How does a binder hold on to a patch of β-strands where small, greasy side chains sit right beside charged glutamates? The nonpolar groups are best covered, but covering a carboxylate costs it its water unless a polar partner takes over. That is the problem posed by this site on a cupin type-2 domain-containing protein from Hyphomonadaceae, and our binder is a nanobody.

The target: MTTILQSEVFMNSPVEEATDLGGGIRRTLLGYDDKILMAKVWFEAEAVGAVHTHPHSQVTYVVSGQFAAEVGGQTQLLGEGGCFFVPSMAPHGVVCVEPGILIDVFSPAREDFLAVEE

The starting nanobody: DVQLVESGGGVVQPGGSLRLSCVASGYISSLKILGWYRQAPGKEREKVAHIILPTIPLYADSAKGRFTISRDESKNTVYLQMNSLRPEDTAAYYCRAVASRGSEKYWGQGTLVTVSS

Folding the sequences together gives this model.
């Protein structure tokens, strides 16, 4: 059973609480409700965010590092301050070139990030 | 059981050329990074050139203008054409592959390049 809740209105993003997704990727959830979710994602060099699709619209901001972002079959290198937009169901992924941090924002919230296993 | 097999290393005079090859054998899902690192005696392993698939080549500053990375997609093979070689290019050269499943990362065993008179 999946439940989407609301976050606190103020939060810190301690790396110690980040979820290890494997392959050199760690993620923590920041602010959210059922309409929007922000996540902070740490990448090691050569970590791969596999190409996938979802109905959620997504905007991603590069806080630090260098990433090759693929959206809809087009690929571009993005460094600090770079952004990309993912329309609903557009295939997308990233490859980390230099270690760094992405901020992902989704609308509606990624309910799969909030799932509680029974 | 996936293996990376390098070839093409050897001894060459300054100013010479070598072409390194790396073949990925075994079953790999889809590749995202394929390329080359090197390690000179007493130095850390460093990036030389790699392709962020499908088509983005990236080069270390020391390689720009002299080295060209290319790929034969049908054979899961990457090449490093090294021109205008210098003694400081002497190193063990290692193939590196990273698959779309980010846990699948591989090193080759290395091929030695020696640039000397």
């Amino acid at each position: 059973m999946t439940t989407i809740l609301q976050s606190e209105v103020f939060m810190n993003s301690p790396v110690e609480e980040a979820t290890d997704l494997g392959g050199g990727i760690r993620r923590t959830l920041l602010g959210y409700d059922d309409k929007i979710l922000m996540a902070k994602v740490w990448f090691e060099a050569e970590a791969v965010g596999a190409v996938h699709t979802h109905p959620h619209s997504q905007v991603t901001y590069v806080v630090s590092g260098q990433f090759a972002a693929e959206v809809g079959g087009q690929t571009q290198l993005l460094g600090e301050g770079g952004c990309f937009f993912v329309p609903s169901m557009a295939p997308h992924g990233v490859v980390c070139v230099e270690p760094g941090i992405l901020i992902d924002v989704f609308s509606p919230a990624r309910e799969d990030f909030l799932a509680v296993e029974e | 059981d996936v293996q990376l097999v390098e070839s093409g290393g050897g001894v060459v005079q300054p100013g010479g050329s070598l072409r390194l090859s790396c073949v990925a054998s075994g079953y790999i899902s889809s590749l995202k990074i394929l390329g080359w690192y090197r390690q000179a005696p007493g130095k850390e392993r460093e990036k030389v050139a790699h392709i962020i698939l499908p088509t983005i080549p990236l080069y270390a500053d020391s390689a720009k203008g002299r080295f060209t990375i290319s790929r034969d997609e049908s054979k899961n093979t990457v090449y490093l054409q090294m021109n205008s070689l210098r003694p400081e290019d002497t190193a063990a050269y290692y193939c590196r592959a990273v698959a779309s499943r980010g846990s699948e990362k591989y090193w080759g065993q290395g091929t030695l390049v020696t640039v000397s008179s």

All structures and outcomes here are computed, so every statement about binding is a prediction from a modelled interface, not a measurement. Numbering is sequential along each chain, with no antibody scheme, and every mutation is in the nanobody.

At the outset, CDR1's K32 forms a salt bridge with target E70, and CDR2 lies over target A68, T75, L77, V95 and V97. Framework Y37 and CDR3's R96 and V98 gather around target E46, while framework K47 reaches target V97 and E98. This design is the current lead, against which a step is judged until another replaces it.

What happens with L58R, in CDR2? It is strongly disfavored by the calculation. The leucine rests against target V97, whereas with arginine the model cannot settle on a binding pose. A long, charged side chain probably suits this nonpolar spot poorly.

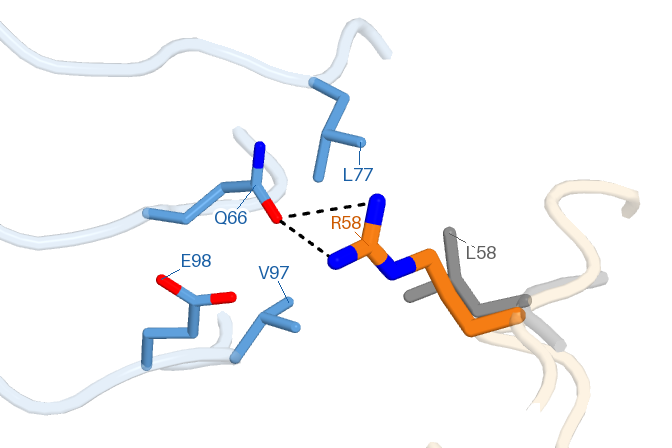
L58R near target L77, V97 and E98, with the old side chain gray, the new one orange and target residues blue, as in all the close-ups. Here and below, any dashes link polar atoms that lie close in one sampled model; the text counts only contacts that most of the models share.

What about I52V, in the same loop? The modelled interaction gets stronger, and this becomes the current lead. Isoleucine lies against target A68, V95 and V97; valine, one carbon shorter, only grazes A68 and V97, and the binder's I56 leaves target T75. Thinner contacts do not explain a gain, though the smaller residue may let the loop sit more comfortably.

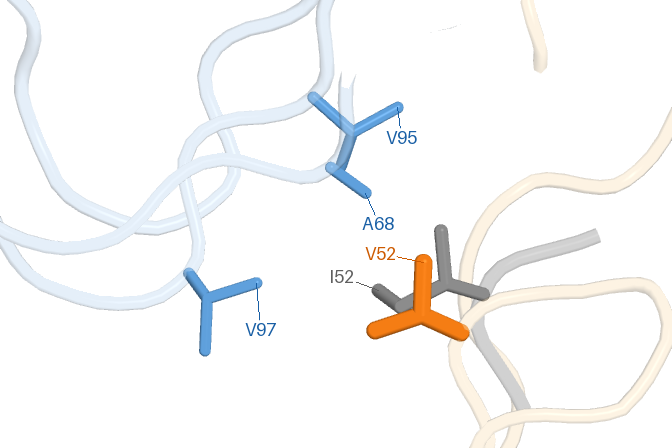
I52V with target A68, V95 and V97.

How do two phenylalanines, I56F+K105F, fare? The design is predicted to bind far more weakly. Before, I56 leans on target L77 and CDR3's K105 brushes target G23, E46 and A47; afterward there is no reliable pose. Either ring could be responsible.

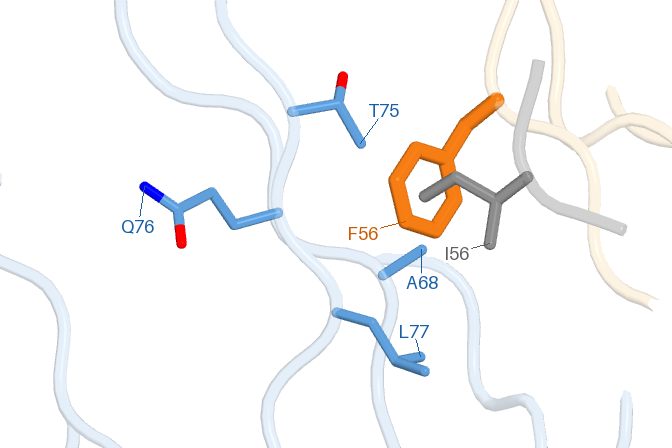
I56F with target A68, T75, Q76 and L77.

And a single ring, L58F? The calculation disfavors it. Phenylalanine keeps the contact with target V97 and extends to target E98, but the binder's K47 loses its salt bridge to that glutamate. Trading a charge partner for a ring may cost more than the extra packing elsewhere returns.

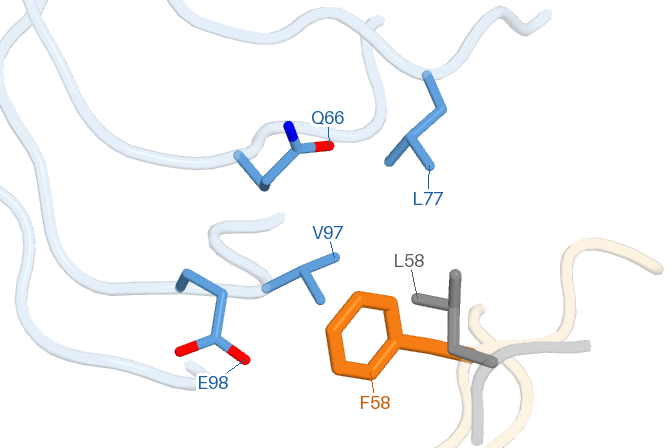
L58F with target L77, V97 and E98.

What follows from I33V+I56L+R96Q, which touches all three CDRs? The modelled interaction weakens. V33 keeps target V95 but lets go of E46, L56 gives up target L77 for glancing contacts, and Q96 offers target E46 a hydrogen bond in place of a salt bridge. The binder's V98 also leaves E46, so a looser hold on that glutamate is a plausible cause, though no mutation is isolated.

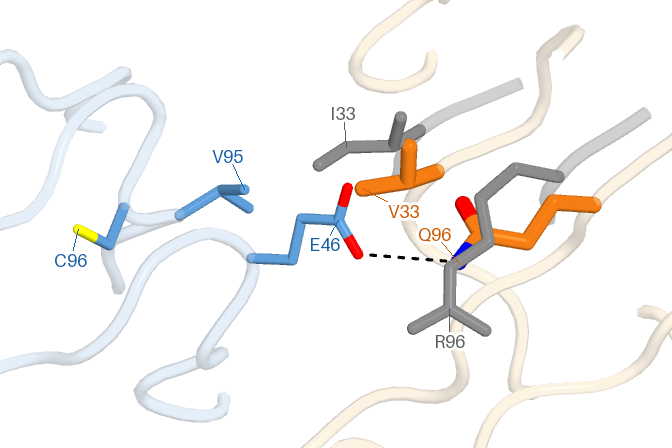
I33V+R96Q with target E46, V95 and C96.

Where does L58G+R96Q take us? To weaker predicted binding. Glycine has no side chain to cover target V97, and glutamine again reduces the E46 salt bridge to a hydrogen bond. The binder's K47 moves from target V97 and E98 to pair with E46, which apparently does not make up the loss.

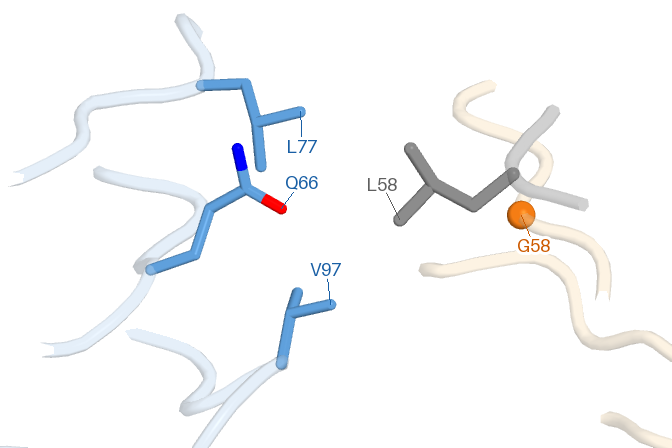
L58G with target Q66, L77 and V97.

What does V98G do by itself? The calculation disfavors it heavily, and no dependable pose emerges. Valine sits against target E46, a reminder that even a glutamate has carbon atoms to pack against. Glycine removes that support and may also make CDR3 too floppy.

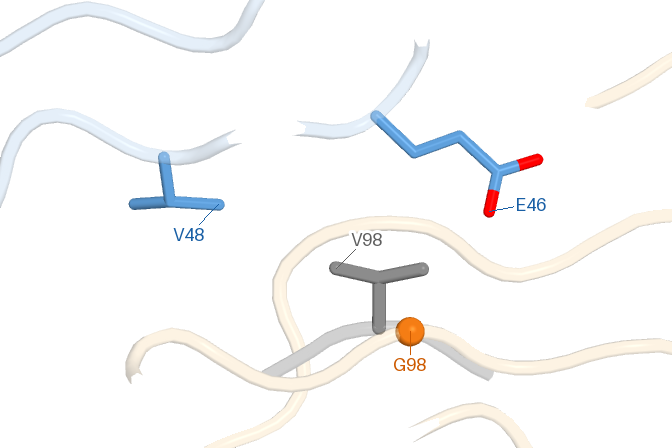
V98G with target E46 and V48.

Staying in CDR3, how about R96I+A99G? Predicted binding is far weaker, with no trustworthy pose. Isoleucine cannot replace the arginine's salt bridge to target E46, and glycine removes the methyl group that skims target V48. The missing charge is a natural suspect, but the two changes cannot be separated.

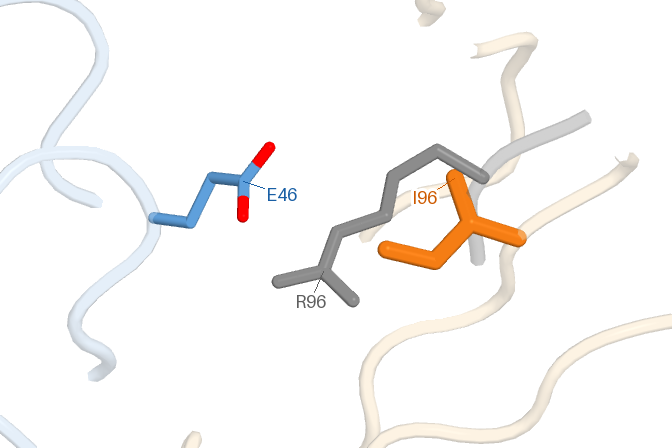
R96I with target E46.

What comes of I33L+I56Y? The modelled interaction gets weaker. Where I56 meets target L77, tyrosine spreads over T75, Q76 and L77 and hydrogen-bonds to the L77 backbone. Meanwhile L33 leaves target E46 and hardly reaches V95. That loss may outweigh the tyrosine's additions, or the ring may carry a cost of its own.

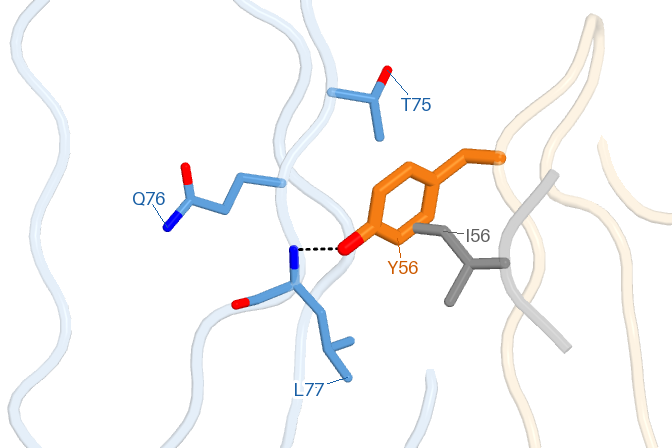
I56Y with target T75, Q76 and L77.

How is L58T+S100R received? It is disfavored by the calculation. Threonine still touches target V97 and adds L77, while R100 in CDR3 keeps only the serine's light contact with target V48, dropping A50. The binder's K47 also loses its hydrogen bond to the V97 backbone. Placing a hydroxyl among nonpolar groups could be part of the cost.

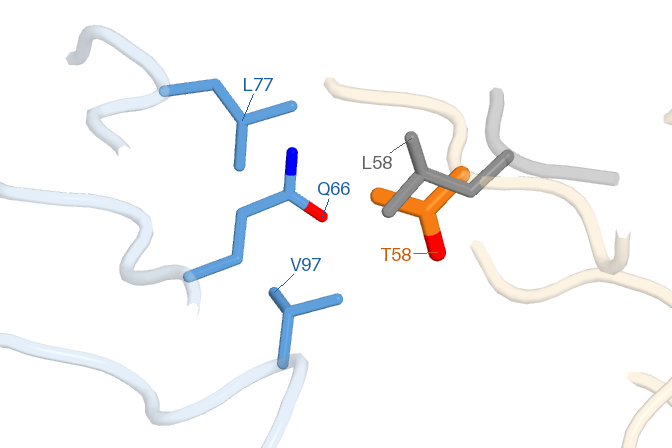
L58T with target Q66, L77 and V97.

And L58D+V98L? This pair is predicted to bind much more weakly, and the pose becomes uncertain. Aspartate puts a negative charge where leucine covers target V97, close to target E98, and L98 changes the shape that fits against target E46. Either could upset the interface.

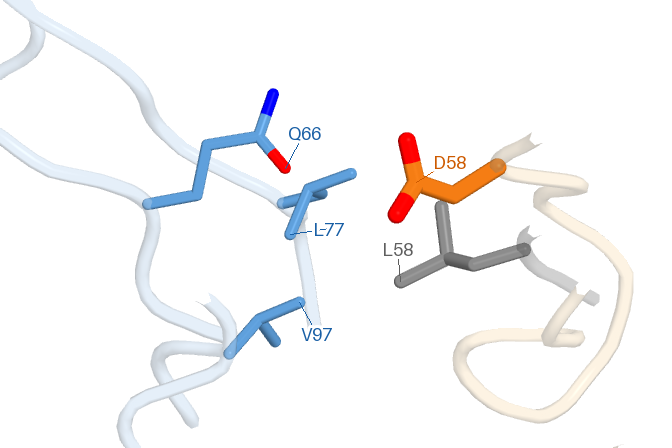
L58D with target Q66, L77 and V97.

What is the effect of I56L+L58Q+K105G? The modelled interaction is weaker. L56 holds target L77 as isoleucine does, Q58 touches L77 as well as V97, and G105 gives up the lysine's faint contacts around target E46. So much is preserved that the contacts offer no clear explanation.

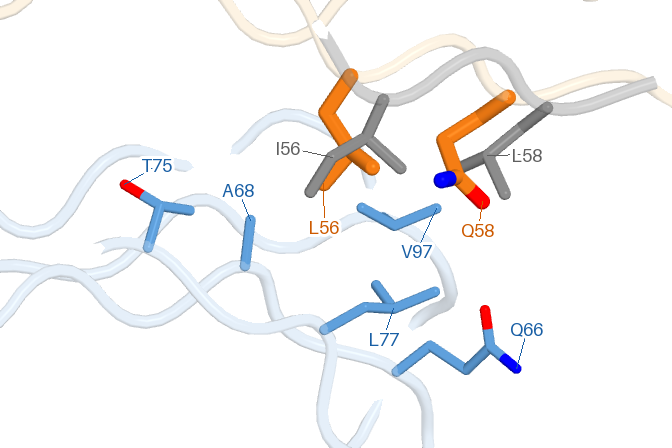
I56L+L58Q with target A68, T75, L77 and V97.

What about I28T+G102N, at two positions with no lasting target contact? The pair is favored by the calculation and becomes the current lead. T28 in CDR1 stays clear of the target, and N102 in CDR3 just reaches target G23. The binder's S103 gains a hydrogen bond to the G23 backbone, and K32 and V52 gain packing, although K47 loses its links to target V97 and E98, and I56 leaves L77. The benefit may be indirect, through loop shape.

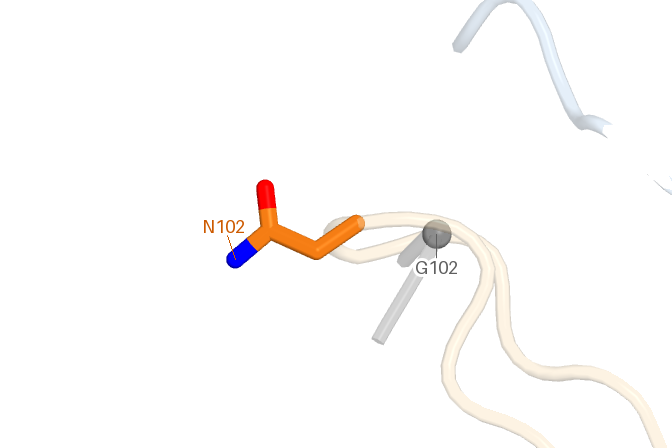
G102N, with no target residue close enough to be drawn.

How does the model treat R96Y+V98R? The interaction it predicts is far weaker. Y96 swaps the salt bridge with target E46 for a hydrogen bond, while R98 adds a salt bridge and a backbone hydrogen bond to valine's packing there. The binder's K47 pairs with E46 too, and S103 leaves target A47. The glutamate has no shortage of partners, so their placement probably matters more than their number.

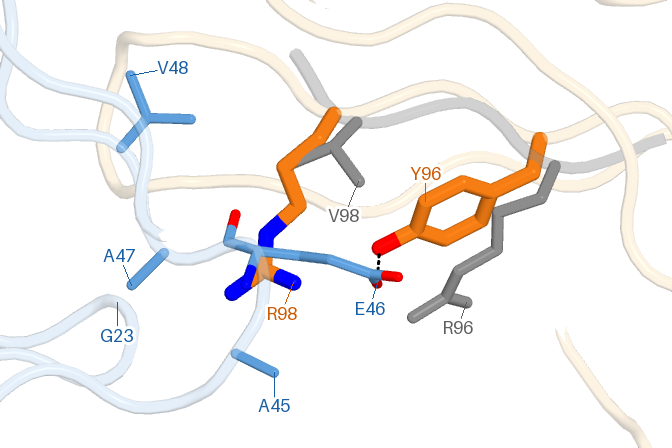
R96Y+V98R with target A45, E46, A47 and V48.

What does I33L+P57L+S100E bring? It is predicted to bind more tightly, and all three mutations join the current lead. Where S100 only skims target V48 and A50, glutamate lies against both and hydrogen-bonds to the target V51 backbone. L33 keeps target E46 but loses V95, and position 57 makes no lasting contact before or after. The binder's K47 also recovers target V97 and E98. E100 is an appealing explanation, but it is never tested alone.

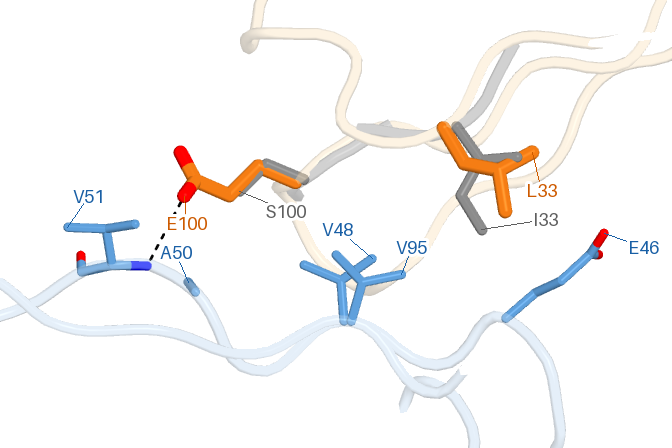
I33L+S100E with target E46, V48, A50, V51 and V95.

What about L31I+E104Q, in CDR1 and CDR3? Predicted binding is essentially unchanged, and the current lead stays. Neither position engages the target before or after, which fits so small an effect.

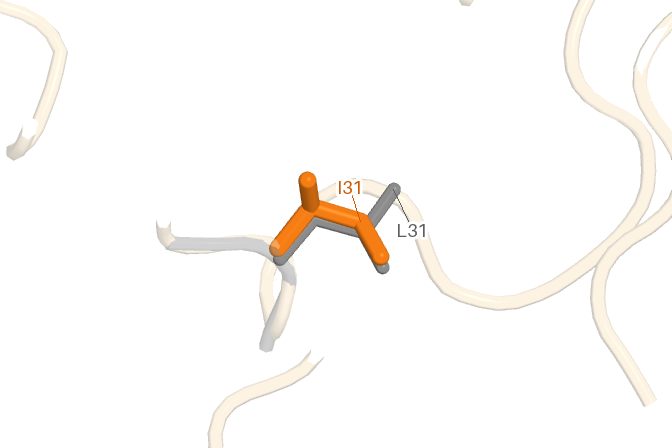
L31I, with no target residue close enough to be drawn.

And two glycines, S30G+P54G? The modelled interaction gets stronger, making this the current lead. Position 30 remains away from the target, and G54 loses the proline's slight touch on target T75. Its CDR2 neighbors gain, however: L53 now meets target A69, and T55 hydrogen-bonds to T75. Removing a rigid proline may let the loop settle, though S30G could contribute.

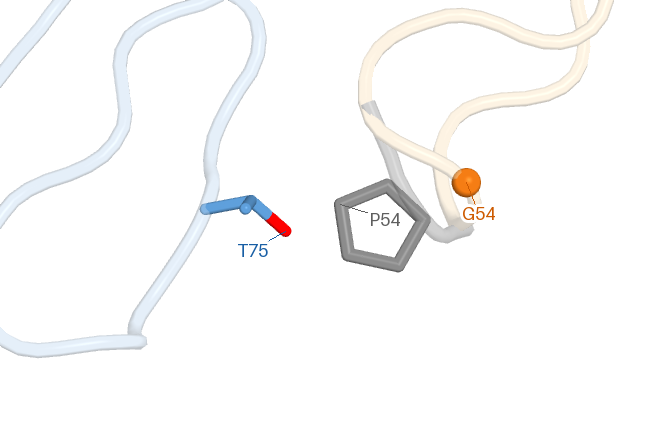
P54G with target T75.

That design is the best overall. It carries I28T+S30G+I33L+I52V+P54G+P57L+S100E+G102N, has a confidently modelled interface, and is predicted to bind far more tightly than the start.

The final nanobody: DVQLVESGGGVVQPGGSLRLSCVASGYTSGLKLLGWYRQAPGKEREKVAHIVLGTILLYADSAKGRFTISRDESKNTVYLQMNSLRPEDTAAYYCRAVAERNSEKYWGQGTLVTVSS

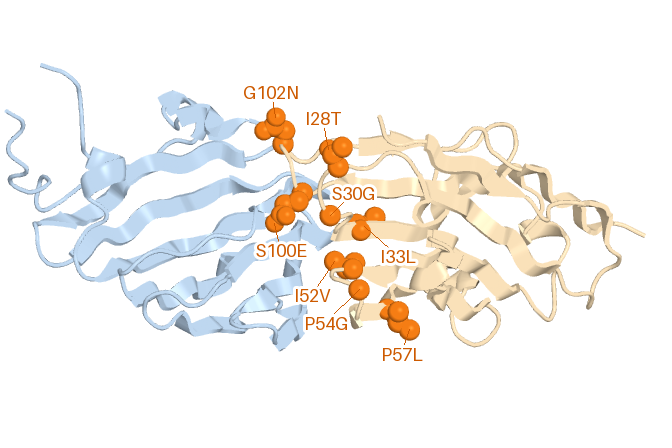
The whole final complex, with the target pale blue, the binder pale orange and side chains that differ from the start as orange spheres.

So what does this target want? The predictions favor surrounding target E46 with the binder's R96 for charge, Y37 for a hydrogen bond, and compact V98 and L33 for packing. Lysines at binder positions 32 and 47 pair with target E70 and E98. Over the nonpolar patch of target A68, L77, V95 and V97, they favor the aliphatic set V52, L53, I56 and L58. At the edges, the binder's T55 hydrogen-bonds to target T75, and E100 and S103 bond to exposed target backbone, while glycine at 54 may help CDR2 fit.

The calculations argue against arginine or phenylalanine at binder position 58 and glycine at 98, each disfavored on its own. Every other design that replaces I56, L58, R96 or V98 also fares worse, though always with several mutations at once. The predictions therefore favor keeping those residues and adjusting the loops around them, without assuming that more contacts make a better design.